# Mutations in a minibinder against a Bacillus AbrB family regulator

The target was an AbrB family transcriptional regulator from Bacillus.

Target sequence: MREKPVIQPFSEKREDQVRLTKVGGSIVITFHGEPIFFFPNQEAFEEYKKLTADAIRRKVGIIA

Starting minibinder: SRLARKFIRAYETWARSGVPTREELEIIIEVLSRSPNPRYRRLARKLRRFANGQATREELEEFYQDYRDALQALYREFLRRNQ

Backbone model:
């Protein structure tokens, strides 16, 4: 398998789900019924983390 | 058919590993969306909506049983045809 997907816990937060789709991720249900966040590769997950950190900085007013 | 073989493998990987790959998810959506069964086509539309990032845990829990039943039924049907 040349690309390794990254799996993260499901979040009901609308902004998390919007970020997920922006980076090409998806909500996936496992065989046992557990929803998860699926990222096609590490690069997508890193971008998701960057967008999350940027959003936090905007909320608390921290610049650089 | 090639789509049926891909679906069989996708289902078996999902059952074995518990987590589908991106490619497997798209195969599942395609099979459901092409079904003559309108209930399966509705499941495909819901699954695509969830993949687009608008879902609650309650919606996913309510969806899961119908989804699992549909995939199991299709799996059994495709195996029977490709004996």
């Amino acid at each position: 398998m040349r690309e390794k997907p990254v799996i993260q816990p499901f979040s009901e937060k609308r902004e998390d789900q919007v970020r997920l789709t922006k980076v090409g991720g998806s909500i996936v249900i496992t065989f046992h019924g557990e929803p998860i966040f699926f990222f096609p590769n590490q690069e997508a997950f890193e971008e998701y983390k960057k967008l999350t950190a940027d959003a936090i900085r905007r909320k608390v007013g921290i610049i650089a | 058919s090639r789509l049926a073989r891909k679906f069989i493998r996708a289902y078996e990987t999902w059952a074995r590993s518990g987590v589908p790959t991106r490619e497997e998810l798209e195969i599942i959506i395609e099979v459901l969306s092409r079904s003559p069964n309108p209930r399966y086509r509705r499941l495909a539309r819901k699954l695509r909506r969830f993949a687009n990032g608008q879902a609650t845990r309650e919606e996913l829990e309510e969806f899961y049983q119908d989804y699992r039943d549909a995939l199991q039924a299709l799996y059994r049907e495709f195996l029977r045809r490709n004996q």

All structures and binding outcomes here were predicted by computation, and none was measured experimentally.

## Design 1: F50N and L60M

F50N with L60M scored far below the starting sequence, the initial baseline. The binder's Leu60, in helix 4, had nestled among target Phe10, Ile27, Ile29 and Pro35, while its Phe50, in helix 3, had only grazed Ile27. The mutant could not be placed reliably on the target, and the two effects could not be separated.

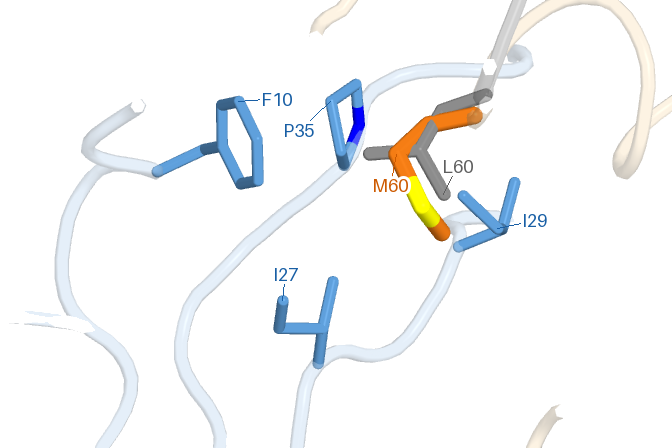
L60M, with the old side chain in gray, the new one in orange, and target Phe10, Ile27, Ile29 and Pro35 in blue. Only one of the repeated predictions is pictured each time, with dashes for its possible hydrogen bonds; a bond that most other predictions lack is treated as absent in the text.

## Design 2: L60F

L60F alone was predicted to be strongly deleterious. Leucine's hydrophobic contacts gave way to an uncertain binding mode, suggesting that a larger, rigid ring fitted this patch poorly despite being nonpolar.

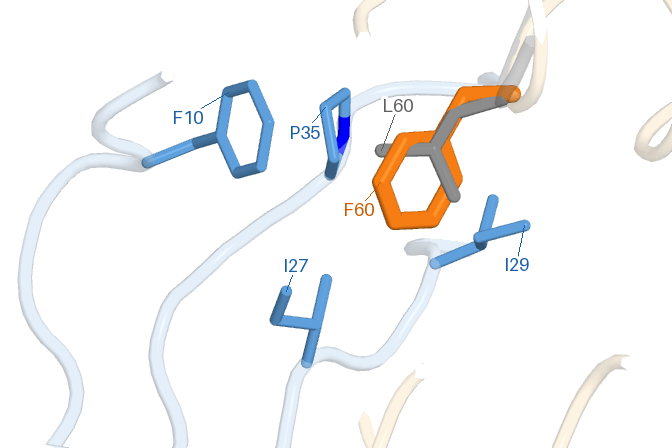
L60F beside target Phe10, Ile27, Ile29 and Pro35.

## Design 3: P20M

P20M raised predicted affinity and became part of the baseline. Methionine in this binder loop lay against target Val28, as proline had. Elsewhere, binder Tyr67 gained contact with target Ile29, and binder Val19 left target Ile36. Removing proline's backbone constraint may have let the interface settle differently.

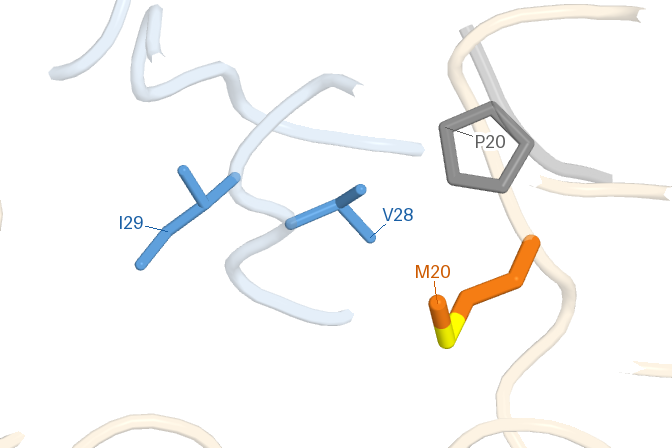
P20M with target Val28 and Ile29.

## Design 4: R57H

With R57H, the design was far less likely to bind, by the model. The binder's Arg57, in helix 4, had rested against target Phe10 and Glu12, with a backbone hydrogen bond to the latter. No dependable complex emerged with histidine, which perhaps lacked the reach and positive charge suited to this partly acidic surface.

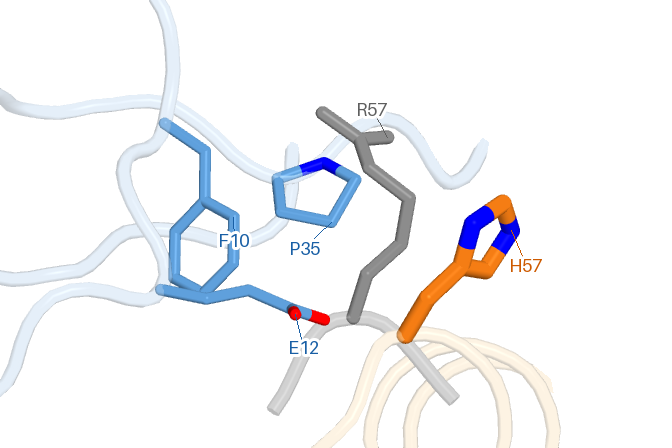
R57H overlaid on the earlier design's pose, with target Phe10, Glu12 and Pro35.

## Design 5: L60W and F63S

Predicted affinity fell sharply with L60W and F63S, and the binder's placement became uncertain. Binder Leu60 and Phe63 had both covered target Ile29 from helix 4. Tryptophan may have crowded that patch while serine withdrew hydrophobic surface, but neither was tested alone.

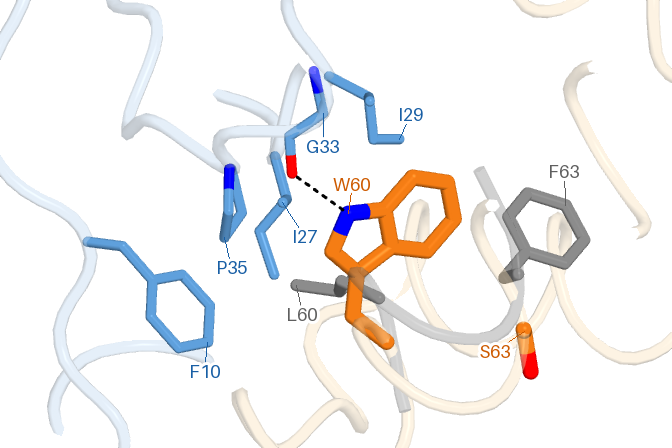
L60W and F63S with target Phe10, Ile27, Ile29, Gly33 and Pro35.

## Design 6: L25Q and A51V

Together, L25Q and A51V were predicted to be beneficial, and both were carried forward. In binder helix 2, Leu25 had only brushed target Ser26 and Ile27, whereas Gln25 hydrogen-bonded to Ser26 and the Ile27 backbone. In helix 3, Val51 kept alanine's faint contact with target Thr21 and also skimmed Ser26 and Ile27. Binder Met20 and Tyr67 lost their packing against the target. An amide pairing with a target strand plausibly explained the gain, although glutamine's share was not isolated.

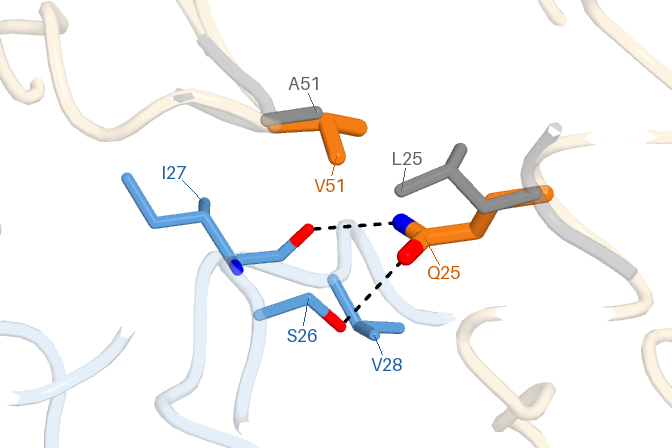
L25Q and A51V near target Ser26, Ile27 and Val28.

## Design 7: A15S, M20F and L60F

The combination of A15S, M20F and L60F scored far below the new baseline and gave no trustworthy complex. Binder Ala15, in helix 1, had met target Phe31, while binder Met20 had only light contacts. L60F had already been damaging alone and may have sufficed here, so little could be learned about its partners.

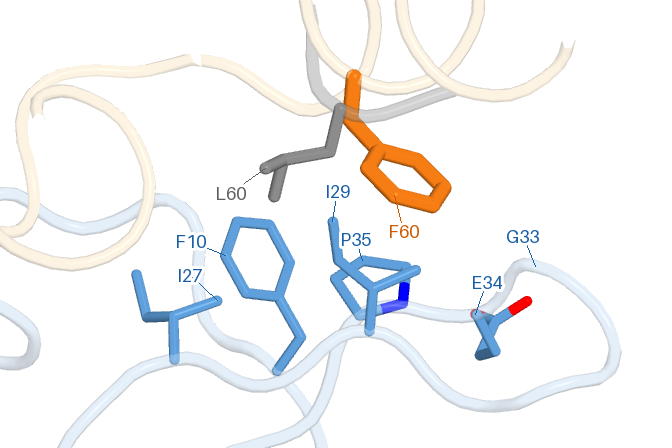
L60F among target Phe10, Ile27, Ile29, Gly33, Glu34 and Pro35.

## Design 8: A15R

A15R was predicted to be neutral and was not kept. Arginine leaned on target Phe31 just as alanine had, though binder Arg22 lost a hydrogen bond to the backbone of target Gly25. Position 15 apparently had room for a long, flexible side chain without profiting from it.

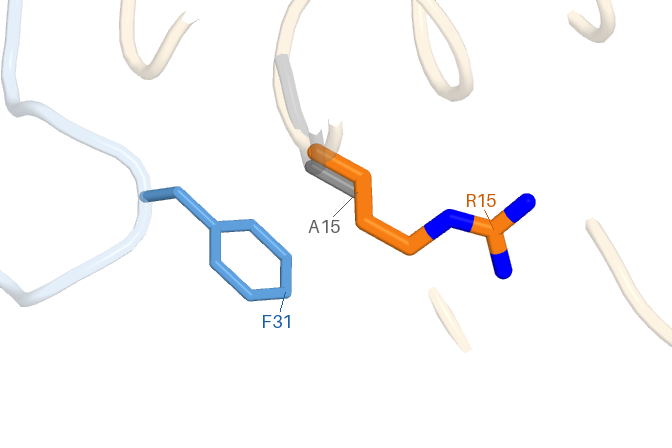
A15R beside target Phe31.

## Design 9: M20W

The M20W design was predicted to bind much more weakly. Like methionine, tryptophan made only glancing contact with target Val28 and Phe38. However, binder Val19 lost contact with Phe38, and binder Arg22 and Gln25 lost hydrogen bonds to target Gly25 and Ser26, respectively. The bulky ring may have unsettled the loop and adjoining helix.

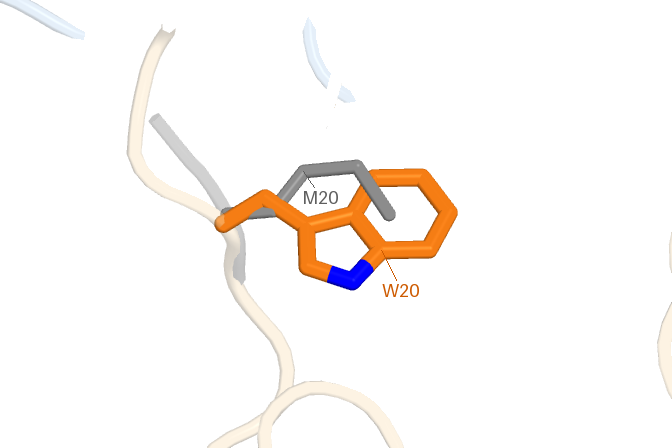
M20W, with no target residue near enough to draw.

## Design 10: V19Y and A55K

Pairing V19Y with A55K lowered predicted affinity greatly. In the binder's loops, Tyr19 added target Pro5 and Ile7 to valine's contact with Phe38, and Lys55 retained the backbone hydrogen bond to target Gln17. Binder Arg57 shifted its packing from target Glu12 to Pro35. These contacts did not clearly explain the loss.

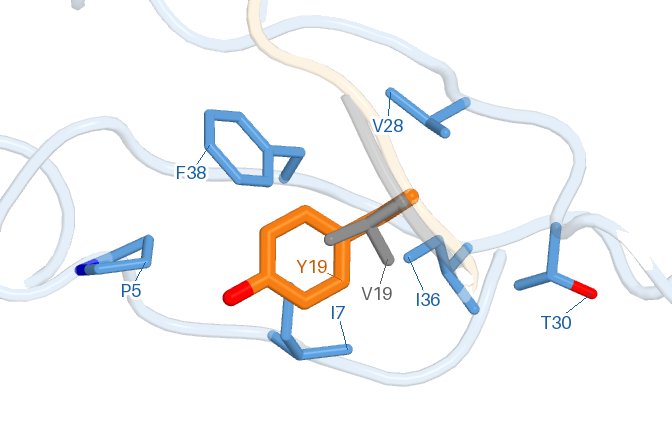
V19Y with target Pro5, Ile7, Val28, Thr30, Ile36 and Phe38.

## Design 11: W14P, A15I and R57H

W14P, A15I and R57H together made binding far less likely, by the model, and left the binding mode unresolved. In helix 1, binder Trp14 had hydrogen-bonded to the backbone of target Ile29 and lain against Thr30 and Phe31. Proline has no equivalent donor and tends to break helices, but R57H had already been harmful alone. The effect of isoleucine beside target Phe31 remained unknown.

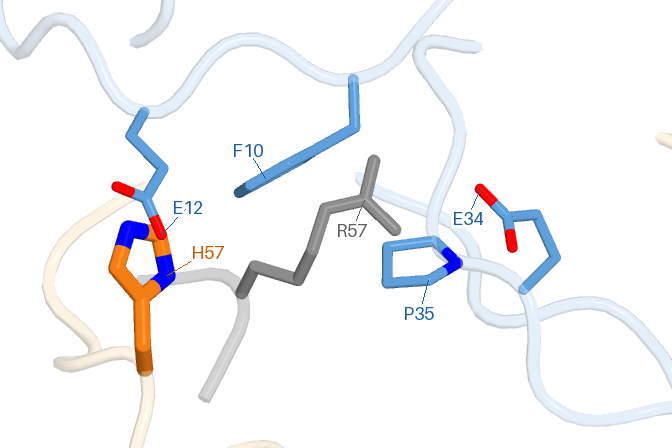
R57H superimposed on the earlier design's pose, with target Phe10, Glu12, Glu34 and Pro35.

## Design 12: V19L

V19L scored about level with the baseline, which was retained. The binder's side chain exchanged target Phe38 for Ile7, and the backbone hydrogen bond between binder Gly18 and target Phe31 disappeared. One hydrophobic contact seemingly stood in for another.

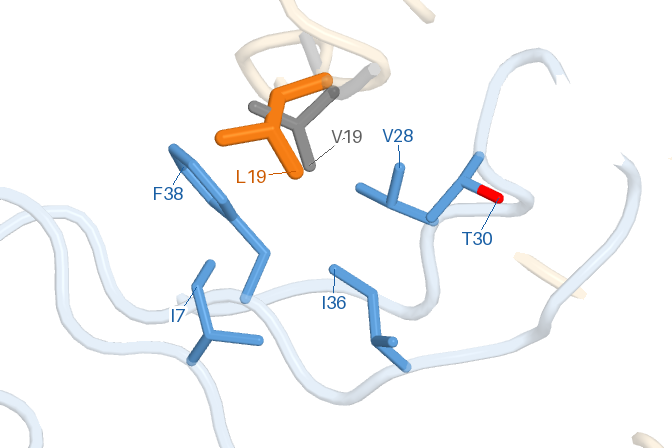
V19L with target Ile7, Val28, Thr30, Ile36 and Phe38.

## Design 13: A55F

Predicted affinity was much lower with A55F. The backbone hydrogen bond to target Gln17 survived, and binder Phe50 and Val51 gained contacts with target Ile29 and Thr21, respectively. Yet binder Gln25 lost its hydrogen bonds to the target strand, and binder Arg57 moved its packing from target Glu12 to Pro35. Accommodating the ring may have displaced more valuable interactions.

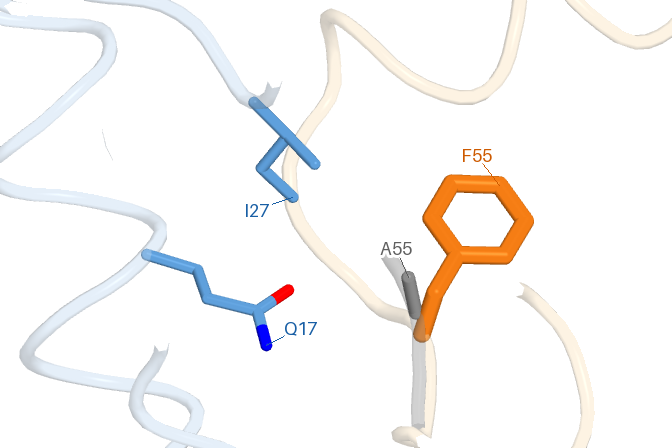
A55F near target Gln17 and Ile27.

## Design 14: N52D, Q54D and R68K

The design carrying N52D, Q54D and R68K was predicted to bind more tightly and became the baseline. Binder Asp52, in helix 3, still grazed target Thr21, and Asp54, in the following loop, kept the backbone hydrogen bond to target Gln17. Binder Lys68 brushed target Phe31, where arginine had made no steady contact. Such small changes did not explain the gain. The new negative charges might have complemented nearby target Arg14, but no salt bridge appeared and no mutation was isolated.

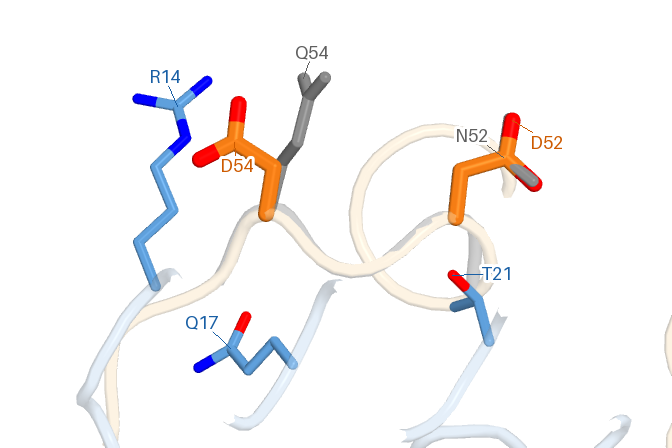
Q54D and N52D with target Arg14, Gln17 and Thr21.

## Design 15: F63W

F63W left predicted affinity essentially unchanged and was not adopted. Tryptophan met target Ile29 more loosely than phenylalanine had, and binder Leu60 lost that contact while binder Tyr67 gained it. Among other shifts, binder Tyr64 added a hydrogen bond to the backbone of target Gly33. The gains and losses may have cancelled.

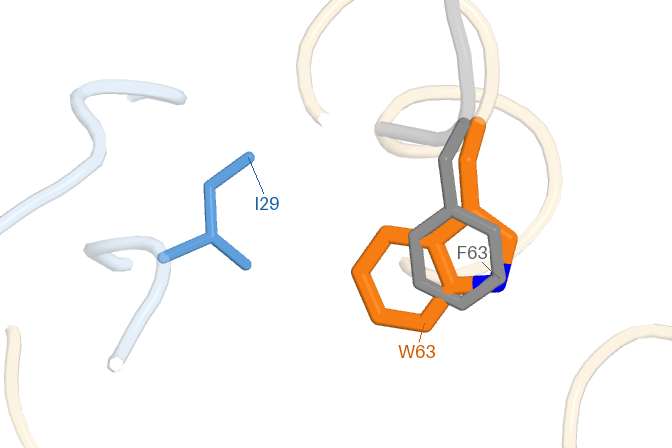
F63W beside target Ile29.

## Design 16: R57I and F63N

R57I with F63N was predicted to be highly deleterious. Binder Ile57 preserved the contacts with target Phe10 and Glu12 and added Pro35, but lacked the salt bridge that the baseline's arginine made with target Glu34. Binder Asn63 gave up phenylalanine's contact with target Ile29. Losing the charge pair, the hydrophobic cover or both could have been responsible.

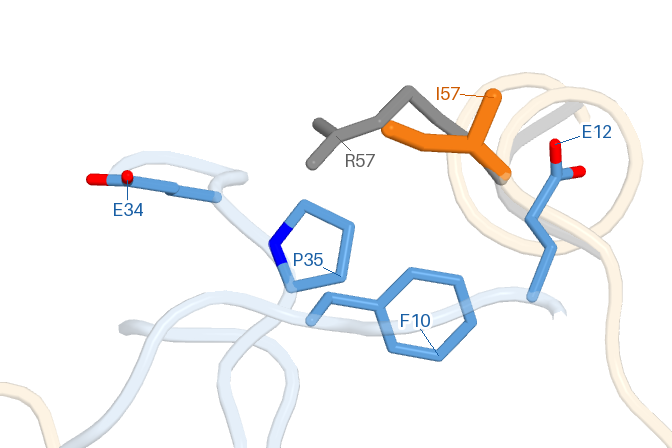
R57I with target Phe10, Glu12, Glu34 and Pro35.

## Design 17: E58R and K68I

E58R and K68I together scored far below the baseline. Both helix 4 positions were peripheral: Arg58 only skimmed target Glu12, as glutamate had, and Ile68 lost lysine's slight contact with target Phe31. Binder Ala55 gained target Phe10, but binder Leu60 and Tyr64 lost packing against target Ile27 and Phe31, respectively, suggesting indirect damage to the central interface.

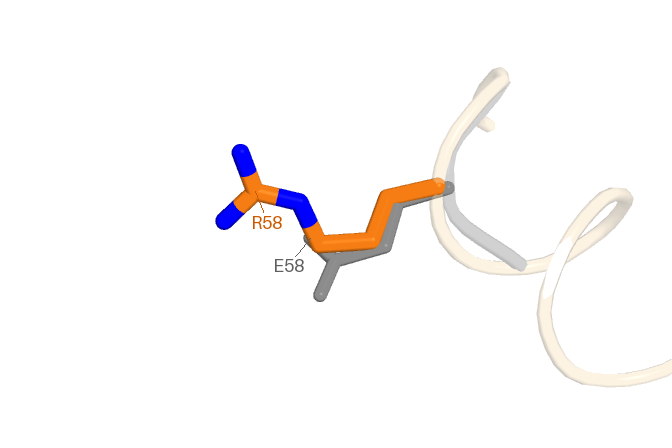
E58R, with no target residue close enough to show.

## Design 18: A55L and L60V

With A55L and L60V, the design was predicted to bind more weakly, and the baseline stood. Binder Leu55 kept the backbone hydrogen bond to target Gln17 and reached Ile27. Binder Val60 held target Ile29 and Pro35 but lost Phe10 and Ile27. The shorter valine may have underfilled the patch, although Leu55 could also have contributed.

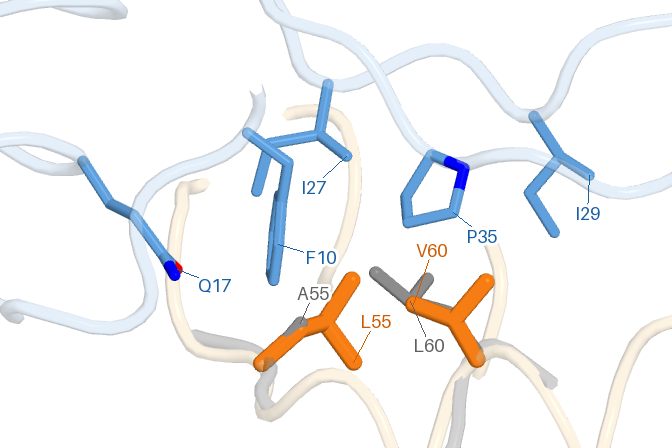
A55L and L60V with target Phe10, Gln17, Ile27, Ile29 and Pro35.

## The resulting binder

Design 14 was the best overall, carrying P20M, L25Q, A51V, N52D, Q54D and R68K. It scored far above the start, and its interface was predicted with confidence.

Final sequence: SRLARKFIRAYETWARSGVMTREEQEIIIEVLSRSPNPRYRRLARKLRRFVDGDATREELEEFYQDYKDALQALYREFLRRNQ

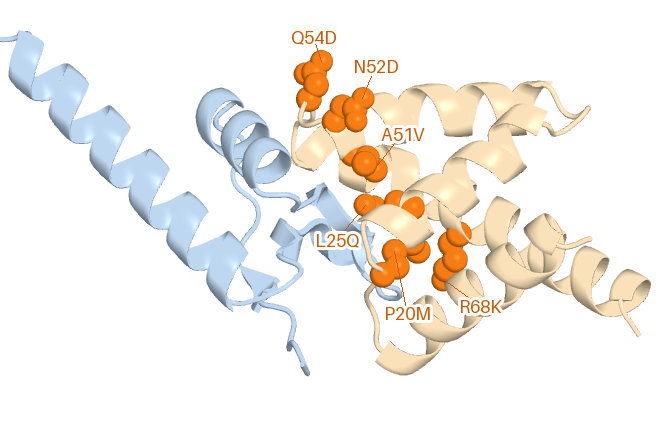
The whole final complex, with the target pale blue, the binder pale orange and side chains that differ from the start as orange spheres.

## What the predictions favored

The predictions favored hydrophobic cover for target Phe10, Ile27, Ile29 and Pro35, supplied by binder helix 4. Leucine suited position 60, where every design with a replacement scored lower. Position 63 accepted phenylalanine or tryptophan, and position 57 favored arginine, which combined packing with a salt bridge to target Glu34.

Around this patch, binder Trp14, Gly18 and Tyr64 hydrogen-bonded to the target backbone at Ile29 or Phe31, though none was varied alone. Glutamine at binder position 25 extended that pattern to target Ser26 and Ile27, while the backbone at 54 and 55 engaged target Gln17. The binder's loops did best with valine or leucine at 19, methionine at 20 and alanine at 55. Gln25 and the aspartates at 52 and 54 were favored only as parts of combinations.

The clearest things to avoid were phenylalanine at 55 or 60, histidine at 57 and tryptophan at 20. Larger side chains that added contacts while disturbing existing ones were no dependable route to higher predicted affinity.